# Substitutions in a minibinder against an acidic phospholipase A2-like protein

The target is the acidic phospholipase A2-like protein of Physella acuta.

Target sequence: MSFLVYISLACLAMAYAHPSNGGQSDKRDLLQLGILLGTVTGNAALNYNGYGCFCGEGGFGTPVDEVDRCCQVHDDCYDALSVHGCNPKAVTYHYTCSGHNCHCNTHTSSCADRACTCDIDFANCVAAQPYDGRFYHYNHDNC

Starting binder sequence: NYTPEELRLNREFLQFVMDTTDDFFASGPKELEDEFIATVFAANELALKKKFKEGMEKIEKFLAQ

Co-folded model of the target and the binder:
């Protein structure tokens, strides 16, 4: 049996949203996060999929640069929500943008608002960093 | 470097994306989810080039088929 059964790849058009359960919520999160990221950074969101050691699917090792560190922090942000029973990939949030400046519409302690905060902070973190094409689809053997 | 009109169209585009995404995942055909996602990302690339109406039209054409 191949552990690369590629369920994560074959079930999704999207490698970033490697699902712990492969469901519709992961695809929705991909769209939700990706549109926000693209809007804030001005860069196509898929350019960050598979970037470095932490952007996209899972992550381990040491971040290769500051974009990758933003992704590591975002992974940790999602993990913290999950520990408290909030699945950030399963919630819909709404945000407002003025150009590249985006904000969550509400800031309660709800799962949706906390997921939005994780994603807004991530997008702002990435937007402040230079993009290095050497780390696109990075070989995780080097992590 | 957005004009007031471009800011308005950007907000309109994002609201349209949020509304159509909510609707599609609530009641749309599951077998078309990957194609819908790809279409929305392509529309967003048009919006990054300030082609907001063209982006919305791309999504509308997908949903009309």
């Amino acid at each position: 049996m191949s552990f690369l059964v590629y369920i994560s790849l074959a079930c999704l058009a999207m490698a970033y949203a490697h699902p712990s359960n492969g469901g519709q919520s992961d695809k929705r999160d991909l769209l939700q996060l990706g549109i926000l990221l693209g809007t804030v950074t001005g860069n196509a969101a898929l350019n960050y999929n598979g970037y470095g050691c932490f952007c996209g699917e899972g992550g381990f090792g040491t971040p290769v640069d500051e974009v990758d560190r933003c992704c590591q922090v975002h992974d940790d942000c999602y993990d913290a929500l999950s520990v408290h029973g909030c699945n950030p990939k399963a919630v819909t949030y709404h945000y407002t943008c003025s150009g590249h400046n985006c904000h969550c519409n509400t800031h309660t302690s709800s799962c949706a608002d906390r997921a939005c905060t994780c994603d807004i902070d991530f997008a702002n973190c990435v937007a402040a960093q230079p993009y290095d094409g050497r780390f696109y689809h990075y070989n995780h053997d080097n992590c | 470097n957005y004009t007031p009109e471009e800011l308005r169209l950007n907000r309109e585009f994002l609201q349209f994306v949020m509304d159509t995404t909510d609707d599609f995942f609530a009641s749309g055909p599951k077998e078309l989810e990957d194609e819908f996602i790809a279409t929305v990302f392509a529309a967003n690339e048009l919006a990054l080039k300030k082609k907001f109406k063209e982006g919305m039209e791309k999504i509308e054409k997908f949903l009309a088929q």

All structures here are computed, and the effects on binding are predictions that no experiment has tested.

1. Thr21Ala+Phe36Trp, made in the starting binder, is predicted to weaken binding greatly. Binder position 21, in helix 1, only grazes target Leu31 with either side chain. In helix 2, Phe36 rests against that leucine, whereas Trp36 hardly reaches it. The larger ring may fit poorly there, though the paired substitutions cannot be judged separately. The starting binder remains the incumbent, the best design so far and the basis for the next.

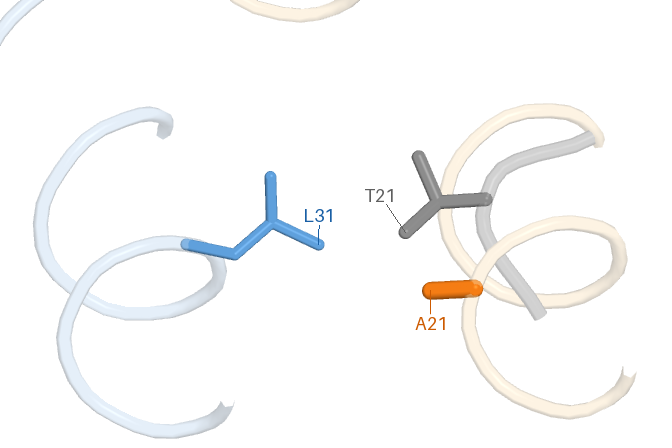
Thr21Ala beside target Leu31, with the old side chain in gray, the new one in orange and the target residue in blue. Each close-up shows one of several predicted models, with close polar atoms joined by dashes; the discussion ignores those that don't recur across predictions.

2. With Phe25Tyr+Phe36Pro, the modelled interface deteriorates severely. In the incumbent, binder Phe25 lies against target Gln24, Lys27, Arg28 and Leu31, and binder Phe36 also touches that leucine. The variant cannot be placed reliably on the target. Proline lacks a backbone amide hydrogen and may disrupt helix 2, although the added tyrosine hydroxyl could also contribute. Neither substitution is kept.

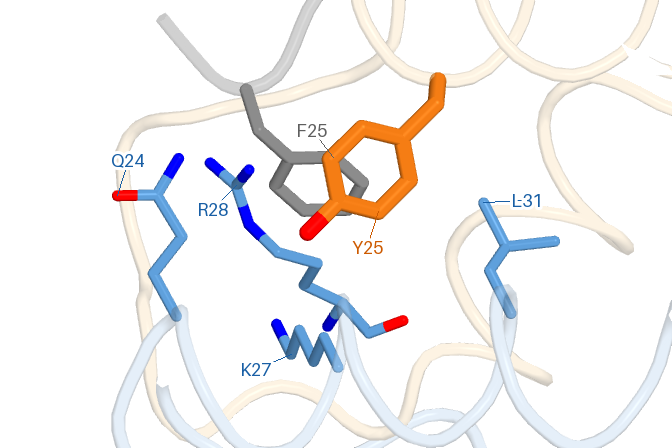
Phe25Tyr laid onto the earlier design's pose, with target Gln24, Lys27, Arg28 and Leu31.

3. Tyr2Phe+Leu7Glu improves predicted binding. Binder Leu7 simply touches target Ser98, while Glu7 keeps that contact and hydrogen-bonds to both the serine and the backbone of target Gly99. Binder Phe2, in the loop before helix 1, stays against the same glycine. A polar side chain plausibly suits these exposed polar groups, but neither substitution is tested alone, and hydrogen bonds from binder Asn10 and Asp22 are lost. This design becomes the incumbent.

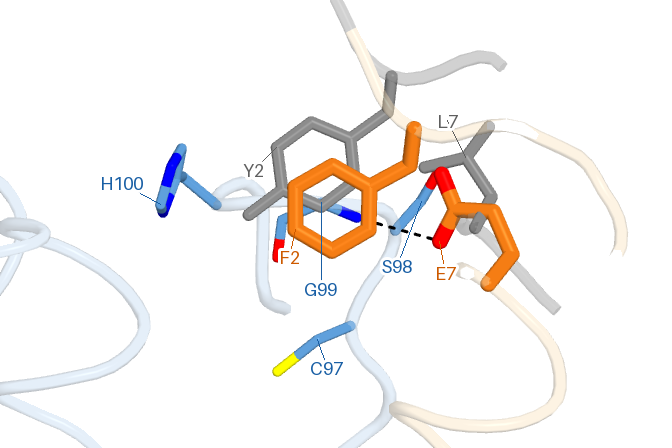
Leu7Glu and Tyr2Phe with target Cys97, Ser98, Gly99 and His100.

4. Phe41Leu leaves predicted binding essentially unchanged. From helix 2, binder Phe41 spans target Leu30, Leu31, Gly34, Ile35 and Leu46, of which the smaller leucine retains only Leu31 and Leu46. Binder Val17 gains contact with target Ile35, while binder Glu33 loses its salt bridge to target Lys27. This nonpolar patch seems to accept an aliphatic side chain in place of a ring. The incumbent keeps Phe41.

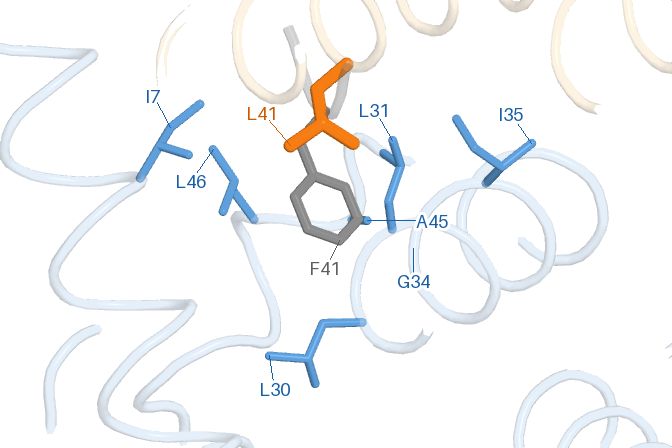
Phe41Leu among target residues including Leu30, Leu31, Gly34, Ile35 and Leu46.

5. Leu48Ser makes the design far less likely to bind, by the model. Binder Leu48, toward the end of helix 2, sits against the target loop at Gly42 and Asn43. Serine makes only glancing contacts, and the binder shifts on the target. Its side chain is probably too short to brace the helix against the loop. Leu48 stays.

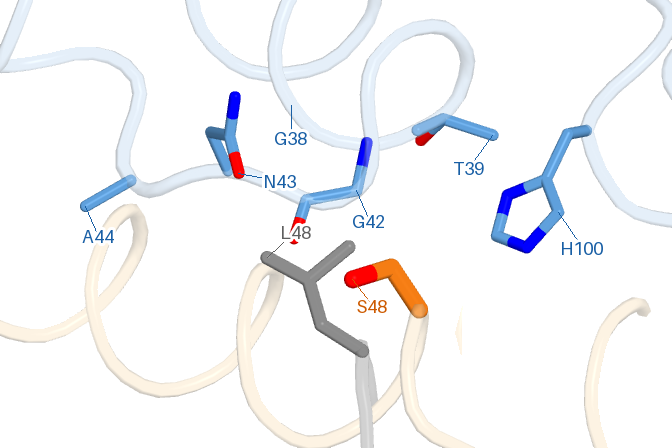
Leu48Ser with nearby target residues, including Gly38, Gly42, Asn43 and His100.

6. Ala38Lys has no appreciable effect on predicted binding. Neither alanine nor lysine holds a consistent contact with the target from this helix 2 position, so the added length and positive charge apparently find no partner. The incumbent is retained.

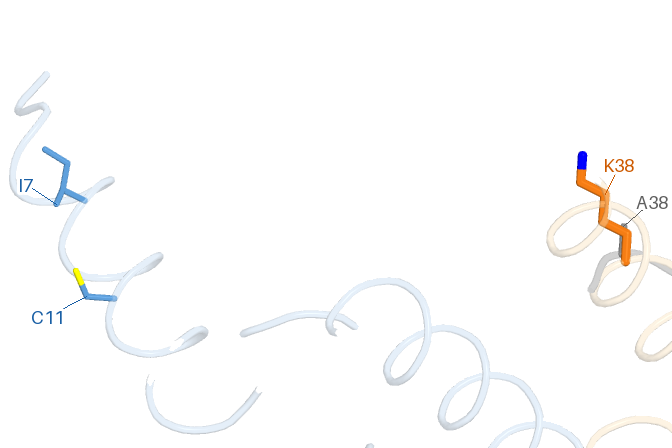
Ala38Lys with target Ile7 and Cys11.

7. Asn10Gln is predicted to stabilize the complex. In the incumbent's helix 1, Asn10 only brushes target Cys97 and Gly99. Gln10 settles against that glycine and hydrogen-bonds to its backbone, while binder Glu7 gives up its own bond there. The extra methylene probably brings the amide within comfortable reach of a backbone that no side chain shields. Binder Leu48 also gains contact with target Gly38. Gln10 is carried forward.

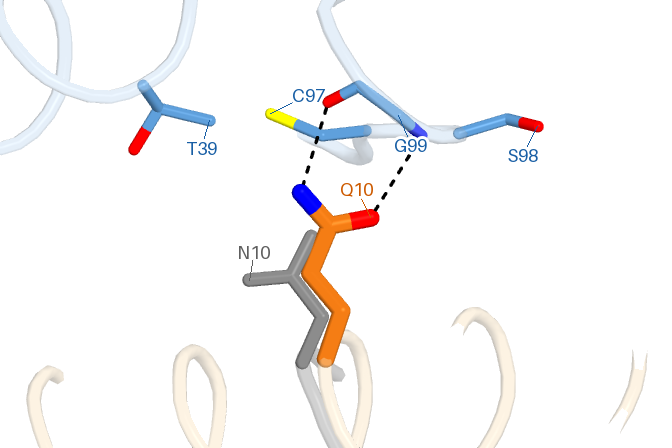
Asn10Gln with target Thr39, Cys97, Ser98 and Gly99.

8. After Phe2Ala+Asn44Leu, predicted binding is sharply reduced. The incumbent's Phe2 covers target Gly99 and His100, and its Asn44, in helix 2, touches target Ile35. The variant has no dependable bound arrangement. Removing the ring from the loop, removing the polar group from binder position 44, or both could be responsible. The pair is discarded.

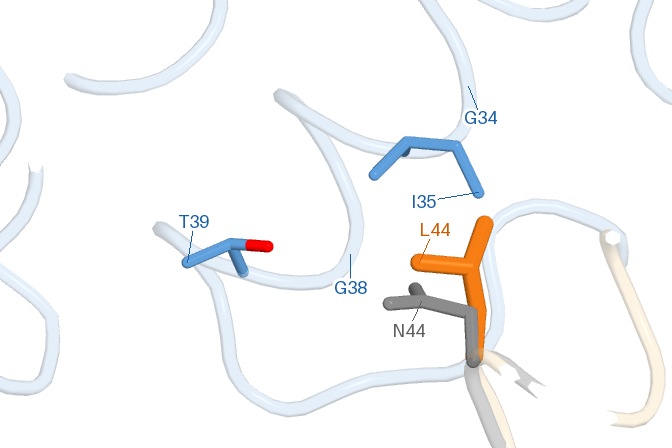
Asn44Leu laid onto the earlier design's pose, with target Gly34, Ile35, Gly38 and Thr39.

9. Leu14Val+Phe36Ala is predicted to destabilize the complex substantially. Binder Leu14 meets the target strand at Cys97, but the pose shifts and Val14 meets target Tyr95 instead. Binder Ala36 loses the ring's contact with target Leu31, and binder Phe41 comes away from target Ile35. Shrinking side chains on both helices may leave the interface underfilled, though the share of each is unknown. The incumbent stands.

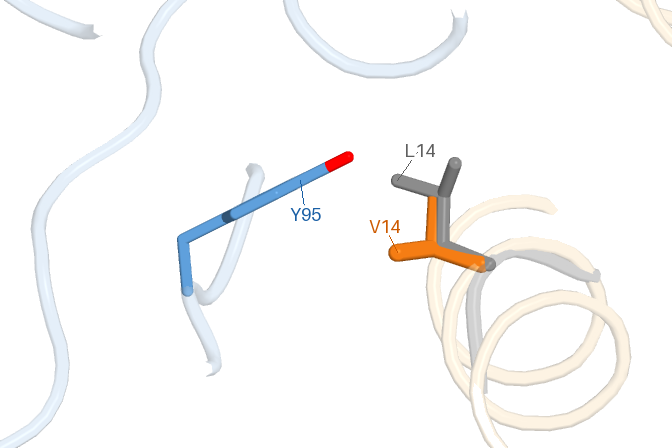
Leu14Val with target Tyr95, the old binder laid onto the new pose.

10. With Phe25Ile+Phe41Asp, the design is much less likely to bind, by the model. Binder Phe25 had rested on target Gln24, Lys27 and Arg28, and binder Phe41 on target Leu31, Gly34 and Ile35. No trustworthy pose emerges for the variant. Burying a carboxylate on that nonpolar patch should be costly, which would fit leucine being tolerated at binder position 41, but the loss of the Phe25 ring may matter too. Both phenylalanines stay.

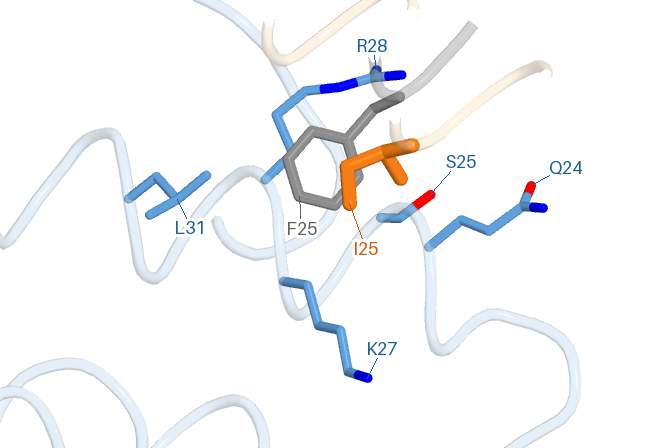
Phe25Ile with target Gln24, Ser25, Lys27, Arg28 and Leu31.

11. Ala38Arg leaves the modelled interface about as good as before. Binder Ala38 has only a marginal contact with target Ile7, and arginine forms nothing lasting. As with lysine, a long cationic side chain here seems to offer the target nothing useful. The substitution is not adopted.

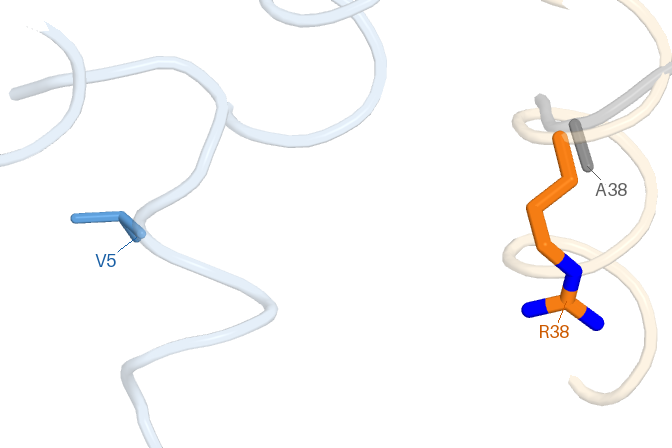
Ala38Arg with target Val5.

12. Lys30Arg+Asn44Asp greatly reduces predicted binding. In the incumbent, Lys30 skims target Gln24 and Asn44 contacts target Ile35, whereas the variant's placement is too uncertain to assign contacts. Lysine to arginine preserves the charge, so a new negative charge beside the target isoleucine is the likelier cause, although no design isolates it. Neither change is carried forward.

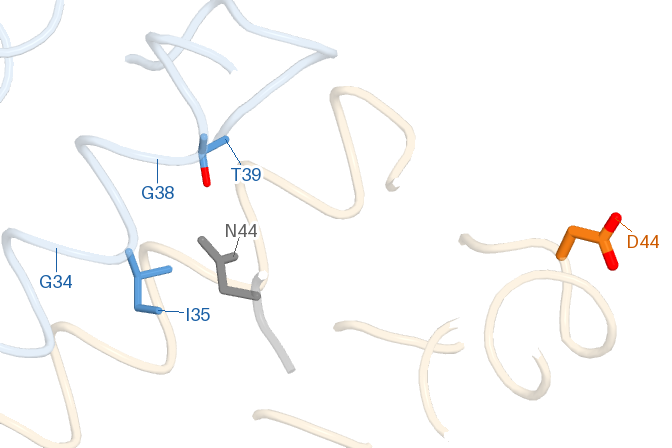
Asn44Asp laid onto the earlier design's pose, with target Gly34, Ile35, Gly38 and Thr39.

13. Glu35Leu is predicted to weaken binding severely. Binder Glu35, in helix 2, makes only a faint contact with target Phe3, yet the leucine variant cannot be positioned with any confidence. The contacts do not explain so large an effect. The incumbent keeps its glutamate.

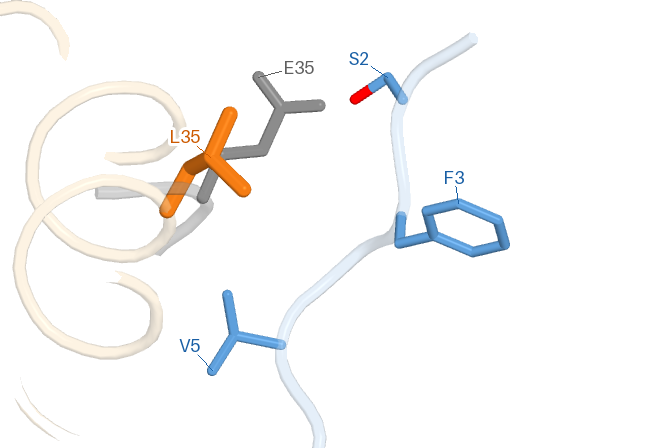
Glu35Leu laid onto the earlier design's pose, with target Ser2, Phe3 and Val5.

14. With Ile37Tyr+Leu48Tyr, the modelled interface deteriorates sharply. Binder Tyr37 keeps the isoleucine's contact with target Leu31 but loses target Lys27, and binder Tyr48 keeps target Gly42 and Asn43 but loses Gly38. Nearby, binder Phe36 parts from target Leu31, and binder Val40 and Phe41 part from target Ile35. One or both bulky rings may prop helix 2 away from the target helix. The incumbent is unchanged.

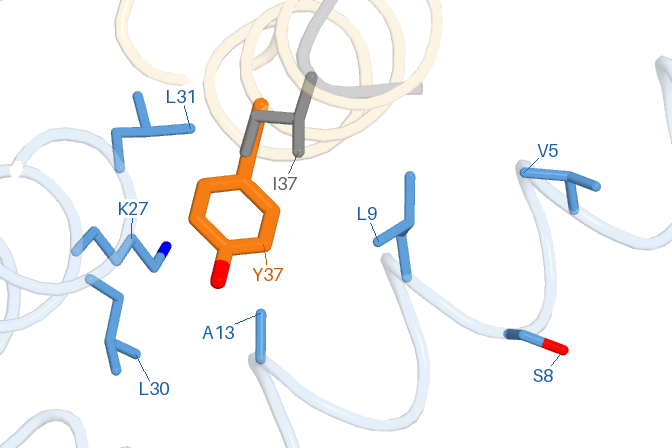
Ile37Tyr with target residues including Ala13, Lys27, Leu30 and Leu31.

15. Met18Gln+Asn44His is predicted to strengthen binding. In helix 1, binder Gln18 preserves the methionine's contacts with target His94 and Tyr95 and adds a hydrogen bond to the tyrosine's backbone. Binder His44 still touches target Ile35, extends to target Gly38 and hydrogen-bonds to target Thr39. Elsewhere, binder Val17 meets target Ile35 and binder Lys30 bonds to target Gln24. Each substitution adds a polar interaction while keeping the old packing, so either or both may account for the gain. This design is the new incumbent.

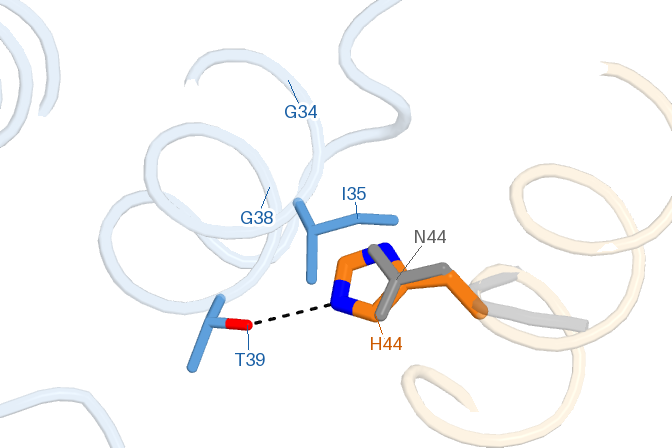
Asn44His with target Gly34, Ile35, Gly38 and Thr39.

16. After Glu7Leu+Leu48Gln, predicted binding is about the same. Binder position 7 trades its hydrogen bond to target Ser98 for simple packing. Binder Gln48 stays against target Gly42 and hydrogen-bonds to the backbone of target Asn43. The effects may cancel, or both may be small. Set beside the serine variant, this suggests that reach matters more than hydrophobicity at binder position 48. The incumbent retains Glu7 and Leu48.

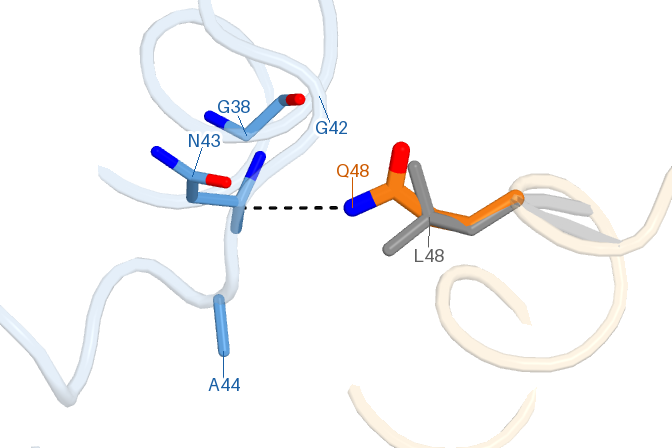
Leu48Gln with target Gly38, Gly42, Asn43 and Ala44, the old binder laid onto the new pose.

17. Val17Pro makes the design less likely to bind, by the model. Proline loses the valine's contact with target Ile35. Further along helix 1, binder Asp22 switches its hydrogen bond from target His94 to Thr92. Both changes would be consistent with proline distorting the helix. Val17 is kept.

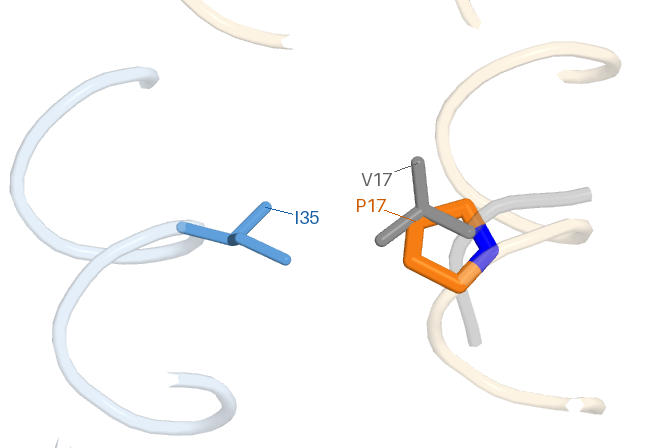
Val17Pro with target Ile35.

18. Phe2Tyr+Gly55Ala makes little difference to predicted binding. Either ring at binder position 2 lies against target Gly99 and His100, and binder position 55, in helix 3, has no persistent target contact before or after. The hydroxyl appears unimportant here, which hints that Glu7 contributed more to design 3 than Phe2 did. The incumbent stays.

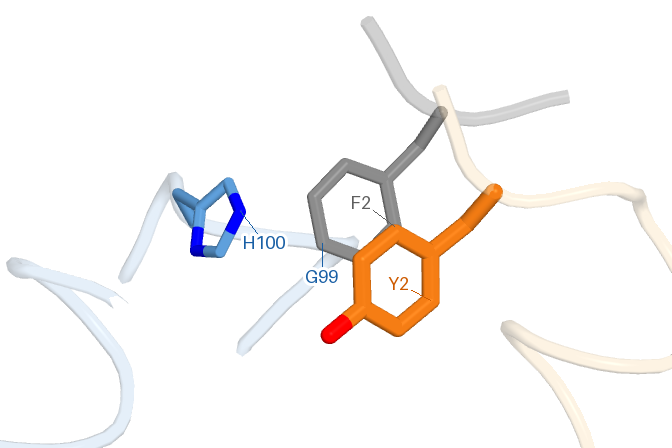
Phe2Tyr with target Gly99 and His100.

The best design overall is design 15, which carries Tyr2Phe+Leu7Glu+Asn10Gln+Met18Gln+Asn44His. Its predicted binding is greatly improved over the starting binder's, and its interface is modelled with confidence.

Final binder sequence: NFTPEEERLQREFLQFVQDTTDDFFASGPKELEDEFIATVFAAHELALKKKFKEGMEKIEKFLAQ

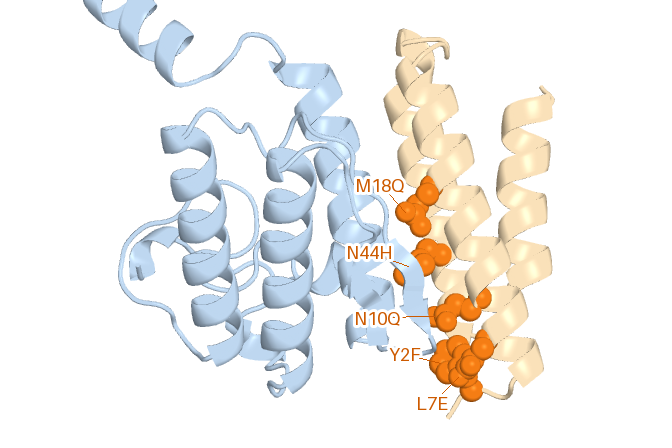
The whole final complex, with the target in pale blue, the binder in pale orange and the side chains that differ from the start as orange spheres.

The predictions favor a binder that covers the target helix around Leu31 and Ile35 with nonpolar side chains. Binder Phe36, Ile37, Val40 and Phe41 supply most of this surface, helped by Val17 and Thr21, and leucine serves about as well at position 41. At one end of the patch, binder Phe25 lies across target Gln24, Lys27 and Arg28. Around it, binder Glu33 and Asp34 form salt bridges with target Lys27, and binder Asp22 with target Arg28, although these acidic residues are never varied.

Around that core, the predictions favor polar side chains long enough to pack and hydrogen-bond at once. The clearest case is binder Gln10 at the backbone of target Gly99. Binder Gln18 at target Tyr95 and binder His44 at target Thr39 are supported as a pair. Along the target's Cys97 to His100 stretch, the binder also places Leu14, Glu7 and an aromatic ring at position 2. Binder position 48 appears to need the reach of leucine or glutamine to meet the target's Gly42 loop.

On the evidence of single substitutions, the predictions disfavor serine at binder position 48, proline at 17 and, for unclear reasons, leucine at 35. Paired substitutions give less direct warnings against aspartate at binder position 41 or 44, leucine at 44, tyrosine at 37 or 48, smaller side chains at 2 or 14, and replacing Phe25 or Phe36. A positive charge at binder position 38 brings no predicted benefit.